# Designing a minibinder against a DUF2577 family protein

The target is a DUF2577 family protein from Eubacteriales: MNIEQTQEATSLKQLFQQMVPEAVEVLRGTVISASPLKIQVENDDKLVLTQNIICLPRHLSTYTTTIDIQLGKGTINSVTRSGQGTHPHGNSGEHGGHTAGDGAHDHPDTEGAHVHNVATFNIYGAAMTVYNGLKAGEKVFILSFNHGKKYYILDREA

The starting binder is: SRVELEVVRRLASGHTLRLRLTVDEETGERVGRLYDEHGEEIIEMDEASARGLARALRRLAARRFN

Here is the predicted structure of the unmutated complex.
Amino acid sequence: MNIEQTQEATSLKQLFQQMVPEAVEVLRGTVISASPLKIQVENDDKLVLTQNIICLPRHLSTYTTTIDIQLGKGTINSVTRSGQGTHPHGNSGEHGGHTAGDGAHDHPDTEGAHVHNVATFNIYGAAMTVYNGLKAGEKVFILSFNHGKKYYILDREA
Amino acid sequence: SRVELEVVRRLASGHTLRLRLTVDEETGERVGRLYDEHGEEIIEMDEASARGLARALRRLAARRFN
């Protein structure tokens, strides 16, 4: 921007005003590679952004977070894990071949899917990994700042 | 300082950005600031950039950035 204006006959007032925040531009780019992250700026064949000058927000990366899952009314379909012959379940469902009577009991691994009605199903503090890193070929919107020395990635274009 | 312009935009990714243009009541200087959804300042910018970014953020919400 106004480099010559910064270097010439600068009064104290002009110097003071040159300490104000810089211009920021919106650019478009295409991801060339994800690891290491490289982004080609559109309309500038010679400008390829590398990780050292990119500010990548967490939501455009792979990250782990904690979630709570709270379901009201619903059903749970389950399939017995292969290689183990039993799992406990309550006195519900229409699975035949289980031990008669009340309470939890085990049934063979060869039982198929079965349905349980639940009043609530809650999981608290579950770890979740979000795979939302940028991939080669994706288009992004970019903010150029710090006199073109740093770039913040806003979001992918779609 | 006084807030002259504020745009809050939820992006398609679910990420929220806040753009605020403030004016220093003593000097009349206007400063744009972009914040993430945690309230952390990402970038400071001049008034023209802040107003341009406000328009771009509106276009991002519409999924049309041209």

All structures and binding effects here are predicted from modelled interfaces, not measured.

## The binder's helix and sheet

Q: In the starting design, helix residue Arg59 has no steady target contact. Is R59Y a predicted improvement or regression in binding?

A: Neither; it performs on par, so the start remains the current lead. The tyrosine only grazes target Phe141, probably too lightly to matter.

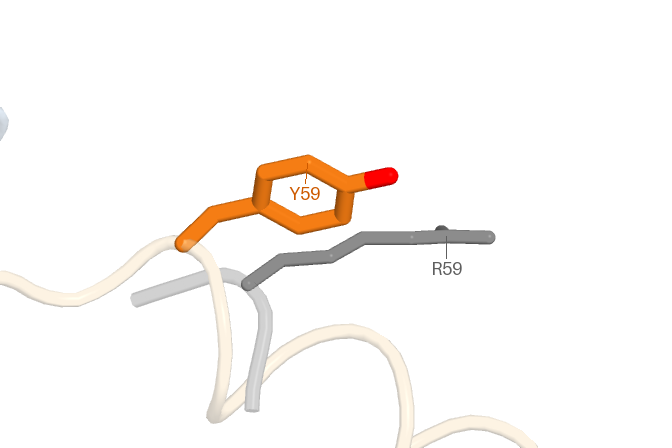
R59Y, with no target residue near enough to draw; close-ups show old side chains gray, new ones orange and target residues blue. In every panel, a dashed line is a polar contact in that particular model; the description keeps to bonds found in a majority of the models.

Q: Binder Val31, on strand 3, rests against target Pro21. Does V31I make the modelled binder stickier?

A: No, about equally sticky. Isoleucine meets the same proline, and its extra carbon apparently adds little.

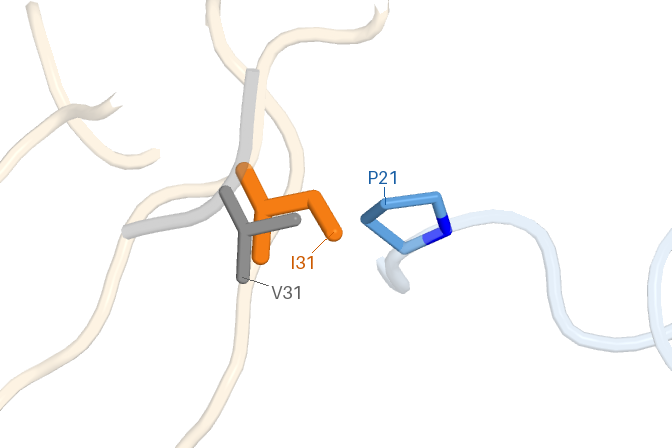
V31I beside target Pro21.

Q: Binder Leu11 (strand 1) touches target Asp155, His15 (strand 2) touches target His59, and Ser49 (helix) hydrogen-bonds to target Val24's backbone. Is L11Y/H15F/S49A a predicted gain, loss or neutral?

A: A loss, with no reliable binding arrangement. Alanine cannot make serine's hydrogen bond, and the new rings may crowd the interface, but the effects cannot be separated.

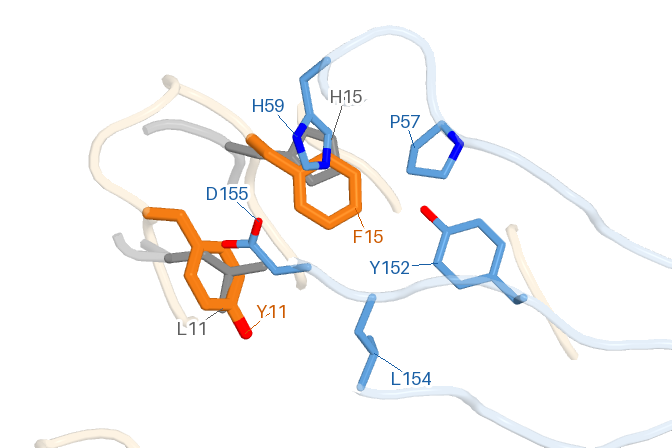
L11Y/H15F near target His59 and Asp155.

Q: Binder loop residue Ala12 brushes target Asp155. Is A12K favourable or unfavourable for predicted binding?

A: Neither; it looks neutral. Lysine skims target Asp155 and Ala158 without forming a salt bridge, so its charge seems to go unused.

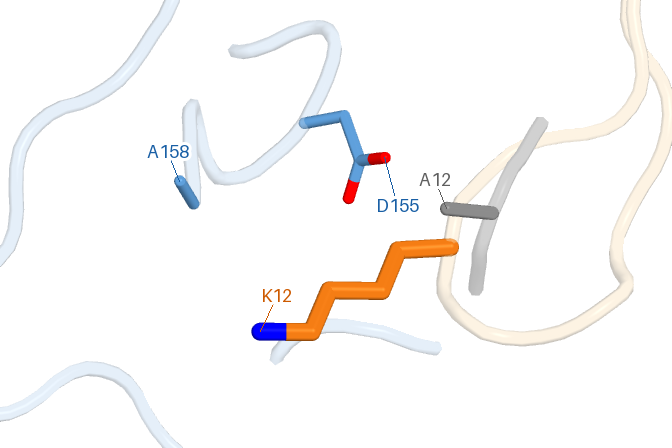
A12K near target Asp155 and Ala158.

## The turn into the helix and the neighbouring strands

Q: Binder Asp46, just before the helix, touches target Glu22 and Ala23 and shares a backbone hydrogen bond with Glu22. Binder His15 meets target His59, while Leu34 (strand 3) grazes target Leu143. Does H15L/L34F/D46M tend to improve or spoil modelled binding?

A: It tends to spoil it, leaving the binder's placement uncertain. Any of the three mutations could be responsible.

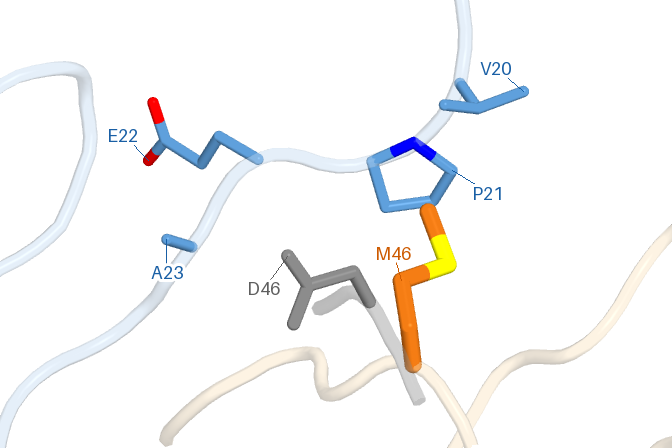
D46M near target Pro21, Glu22 and Ala23.

Q: Binder Met45, on strand 4, lies against target Val24. What verdict does L34F/M45R/D46E, which also replaces Leu34 and Asp46, get for predicted binding?

A: Unfavourable; binding goes down and no dependable complex emerges. Arginine may be a poor partner for a nonpolar valine, though its effect is not isolated.

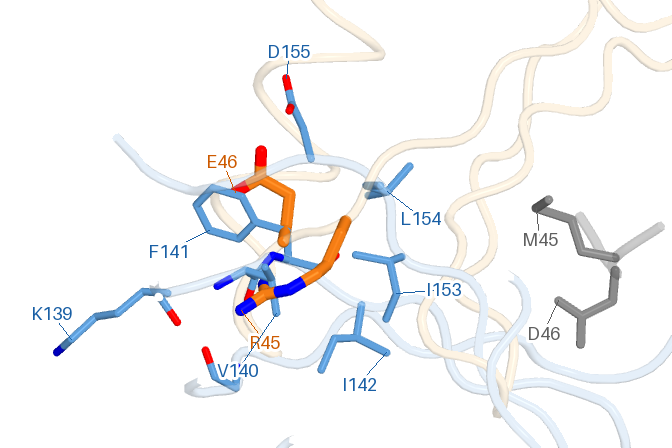
M45R/D46E with target Phe141, Leu154 and Asp155.

Q: Binder Asp46 sits against the acidic target Glu22. Is the charge reversal D46K a predicted improvement or regression?

A: A regression, with no settled placement. Opposite charges do not guarantee a better fit. Aspartate often caps the start of a helix, a job lysine does poorly, so local shape may matter more here.

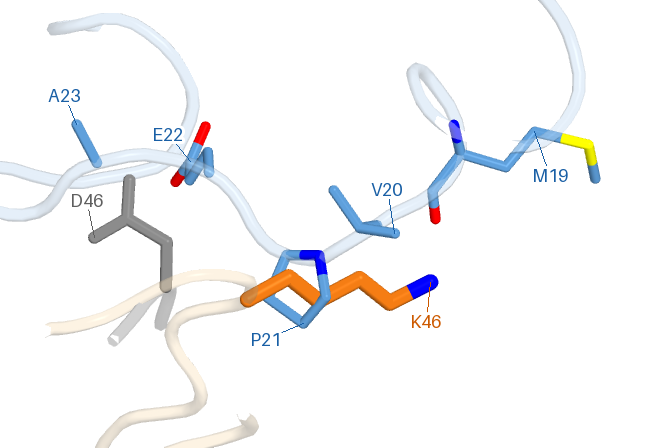
D46K near target Glu22 and Ala23.

Q: Binder Glu44 (strand 4) skims target Pro21, Glu22 and Val24, Ser49 bonds to target Val24, and Phe65 in the tail has no steady partner. Does E44L/S49H/F65W make the modelled binder stickier?

A: No, less sticky, and its position becomes unclear. Histidine may be too bulky for serine's close approach to the backbone, but the other mutations could contribute.

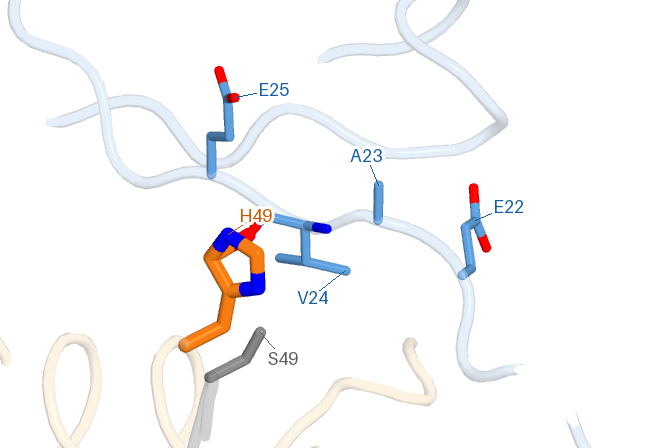
S49H near target Ala23 and Val24.

Q: Binder Glu29 (strand 3) grazes target Val20, while Val31 and Glu44 both reach target Pro21. Is E29N/V31N/E44K a predicted gain, loss or neutral?

A: Neutral. Binder Asn29 has no steady contact, Asn31 still meets target Pro21, and Lys44 brushes target Glu22 and Val24. This edge appears tolerant of different chemistries.

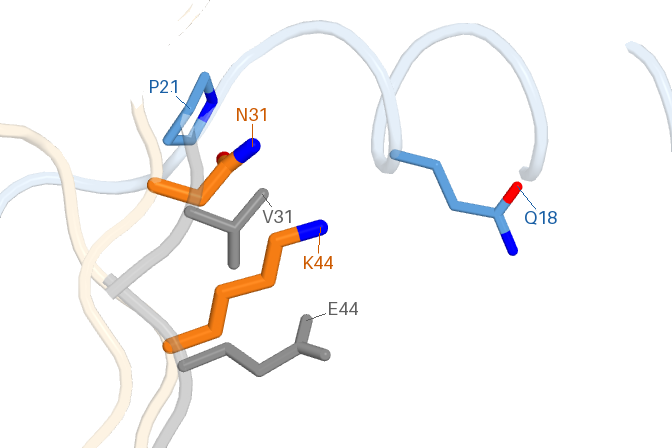
V31N/E44K near target Gln18 and Pro21.

Q: Binder Leu11 and His15 contact target Asp155 and His59 respectively, while helix residue Arg58 has no steady partner. Is L11F/H15R/R58L favourable or unfavourable for predicted binding?

A: Unfavourable, with no convincing complex. As in the third trial, binder positions 11 and 15 both grow, suggesting limited room without proving it.

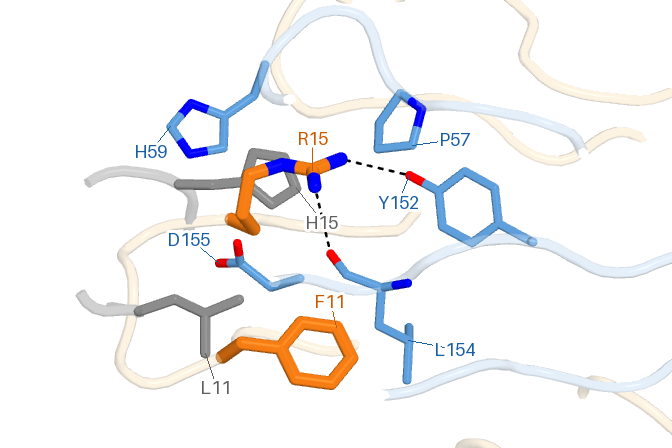
L11F/H15R near target His59 and Asp155.

Q: Binder Leu34 makes only glancing contact with target Leu143. Does L34M tend to improve or spoil modelled binding?

A: It tends to spoil it, and the placement is unreliable. So light a contact hardly explains this; leucine may help support the binder's own core.

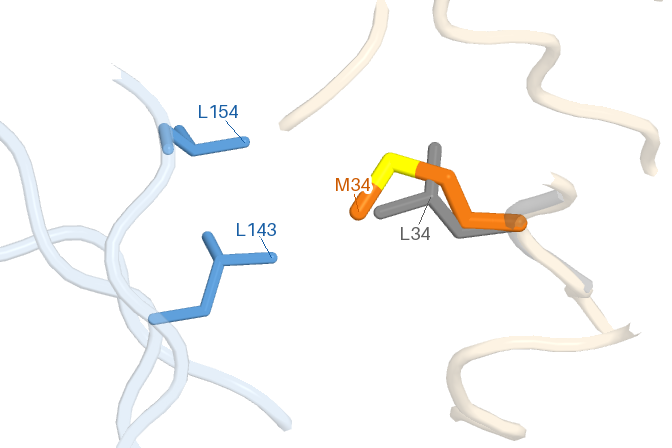
L34M near target Leu143 and Leu154.

## The helix face and its surroundings

Q: Binder Leu53, in the helix, presses on target Leu143. What verdict does L53T get for predicted binding?

A: Strongly favourable; binding rises sharply, and this variant becomes the current lead. Threonine keeps the contact. Binder Leu34 now reaches target Tyr152, Arg59 reaches target Phe141, and Leu60 reaches target Asp155, although Ser13 loses its hydrogen bond to target His59. The smaller side chain probably lets the helix settle closer.

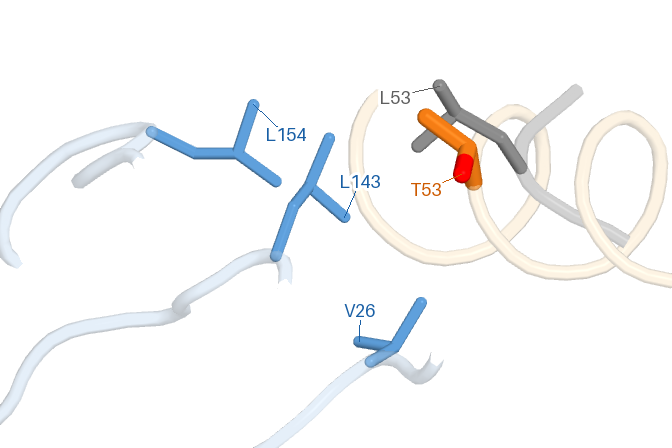
L53T among target Val26, Leu143 and Leu154.

Q: Binder Arg63, just past the helix, skims target Glu157 and Ala158. Is R63Q a predicted improvement or regression?

A: A large regression, with no trustworthy placement. Losing a positive charge near the target's acidic end may matter in this lead, but the faint contacts leave the cause open.

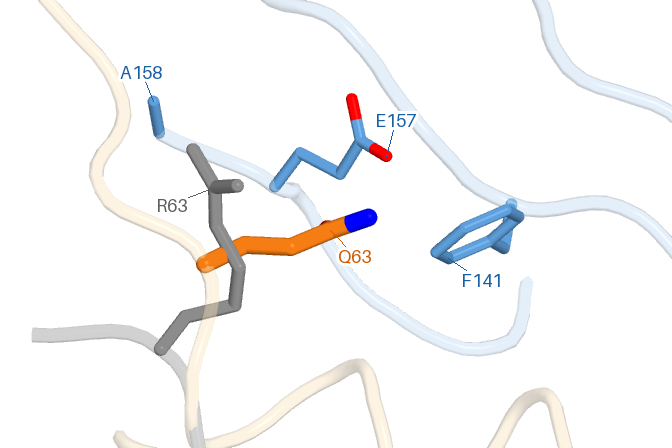
R63Q near target Glu157 and Ala158.

Q: Binder Ile42, on strand 4, leans on target Tyr152. Does I42F make the modelled binder stickier?

A: No, less sticky. The binder sits differently, and phenylalanine finds no steady partner. The ring probably does not fit where the compact isoleucine did.

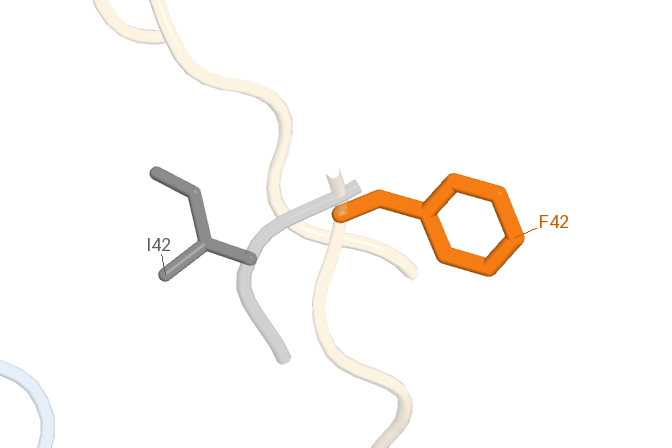
I42F, with no target residue near enough to draw.

Q: Binder Thr16 (strand 2) has no steady contact, Ala56 (helix) touches target Val26, and Arg63 skims the target's end. Is T16V/A56V/R63Q a predicted gain, loss or neutral?

A: A gain, and it becomes the current lead. Binder Val16 stays out of contact, while Val56 spans target Val26 and Phe141. Binder Gln63 hydrogen-bonds to the backbones of target Arg156 and Ala158, and Arg59 forms a salt bridge with target Glu157. Binder Leu34 and Ile43 lose touch with target Tyr152.

R63Q was harmful alone, so its effect depends on its companions. Perhaps valine fills a nonpolar gap and positions the helix so that glutamine can bond, but no trial isolates this.

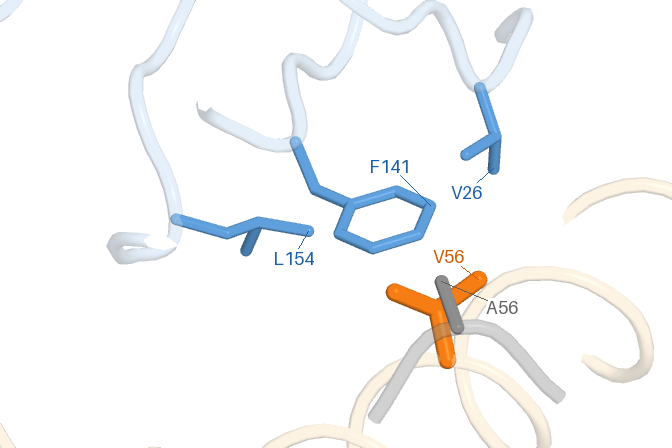
A56V among target Val26, Phe141 and Leu154.

Q: Binder Leu11 touches target Asp155. Binder Arg59 lies on target Phe141 and pairs with Glu157, despite the nearby positive Arg28, while binder Leu60 covers target Phe141, Leu154 and Asp155. Is L11V/R59L/L60F favourable or unfavourable for predicted binding?

A: Strongly unfavourable. Binder Phe60 keeps the same partners, but Leu59 has none, Val11 shifts to target His59, and Ala12 loses its backbone hydrogen bond to target Asp155. The lost salt bridge and disturbed loop are both plausible causes. The salt bridge was absent when R59Y proved neutral.

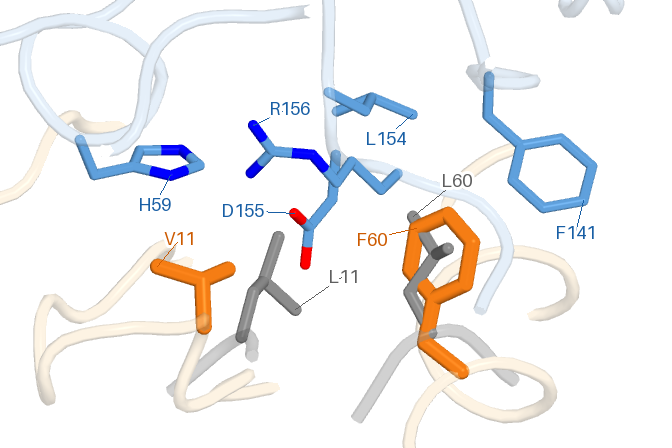
L11V/L60F near target His59, Phe141, Leu154 and Asp155.

## The turn and the outer strands

Q: In the current lead, binder Asp46 touches target Pro21 and Glu22 and keeps its backbone bond to Glu22. Does D46E tend to improve or spoil modelled binding?

A: It spoils it badly, leaving no dependable arrangement. The charge is unchanged, so this result and D46K together suggest that the turn needs aspartate's short shape.

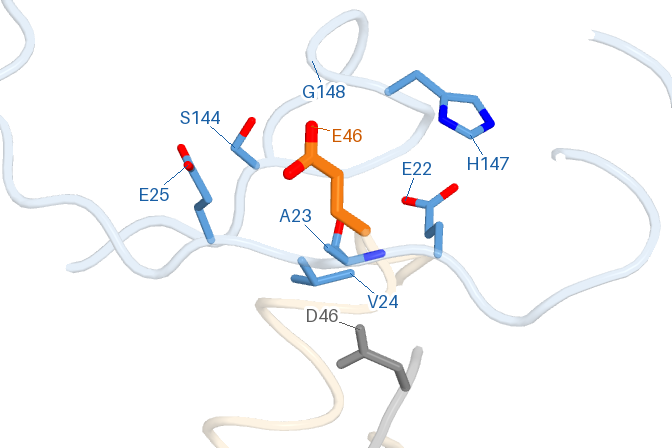
D46E near target Glu22, Ala23 and Val24.

Q: Binder Glu6 (strand 1) and Leu21 (strand 2) have no steady target contacts, and Glu29 grazes target Pro21. What verdict does E6D/L21F/E29G get for predicted binding?

A: Favourable; binding goes up, making this the current lead. None of the new residues steadily touches the target. Elsewhere, binder Ile43 regains target Tyr152 and Phe65 settles against target Arg156 and Glu157, while binder Ser13 and His15 each lose a hydrogen bond. The benefit is presumably indirect and cannot be assigned to one mutation.

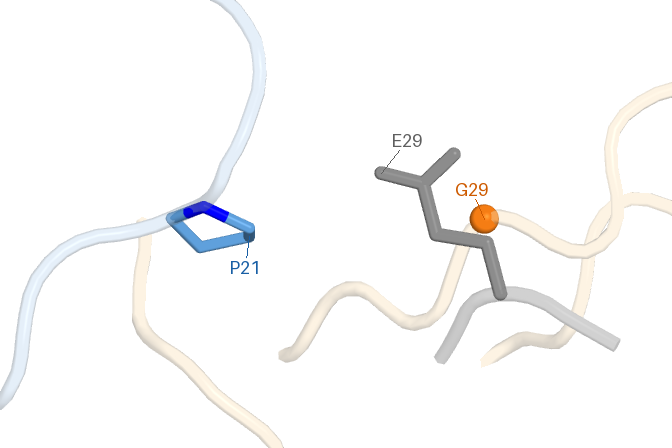
E29G near target Pro21.

## The whole interface

The best design carries E6D/T16V/L21F/E29G/L53T/A56V/R63Q and is predicted to bind far better than the start, with a confidently modelled interface.

Its sequence is: SRVELDVVRRLASGHVLRLRFTVDEETGGRVGRLYDEHGEEIIEMDEASARGTARVLRRLAAQRFN

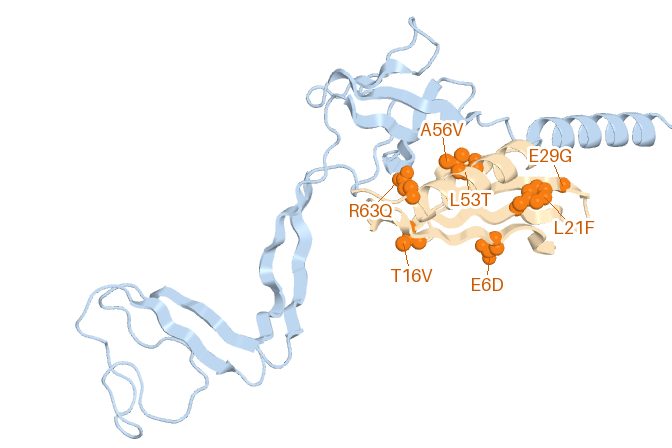
The final complex, with the target pale blue, the binder pale orange and side chains changed from the start as orange spheres.

The predictions favour compact side chains against the target's nonpolar sheet. Binder Thr53 meets target Leu143, Val56 meets target Val26 and Phe141, and Leu60 meets target Phe141 and Leu154. Binder Ile42 and Ile43 cover target Tyr152, with Ile43 also reaching Leu143 and Phe145. Shrinking position 53 to threonine gives the clearest single predicted gain.

Polar anchors flank this patch. On one side, binder Asp46 and Ser49 bond to the backbones of target Glu22 and Val24. On the other, binder Ala12 and Ser13 bond through their backbones to target Asp155, Arg59 pairs with target Glu157, and Gln63 bonds to the target's terminal backbone.

The predictions argue against longer side chains at binder position 46, phenylalanine at 42, methionine at 34, and glutamine at 63 without its accompanying mutations. Less certainly, since they appear only in combinations, they discourage replacing binder Leu11, His15 or Ser49. Binder positions 29, 31 and 44 look more forgiving.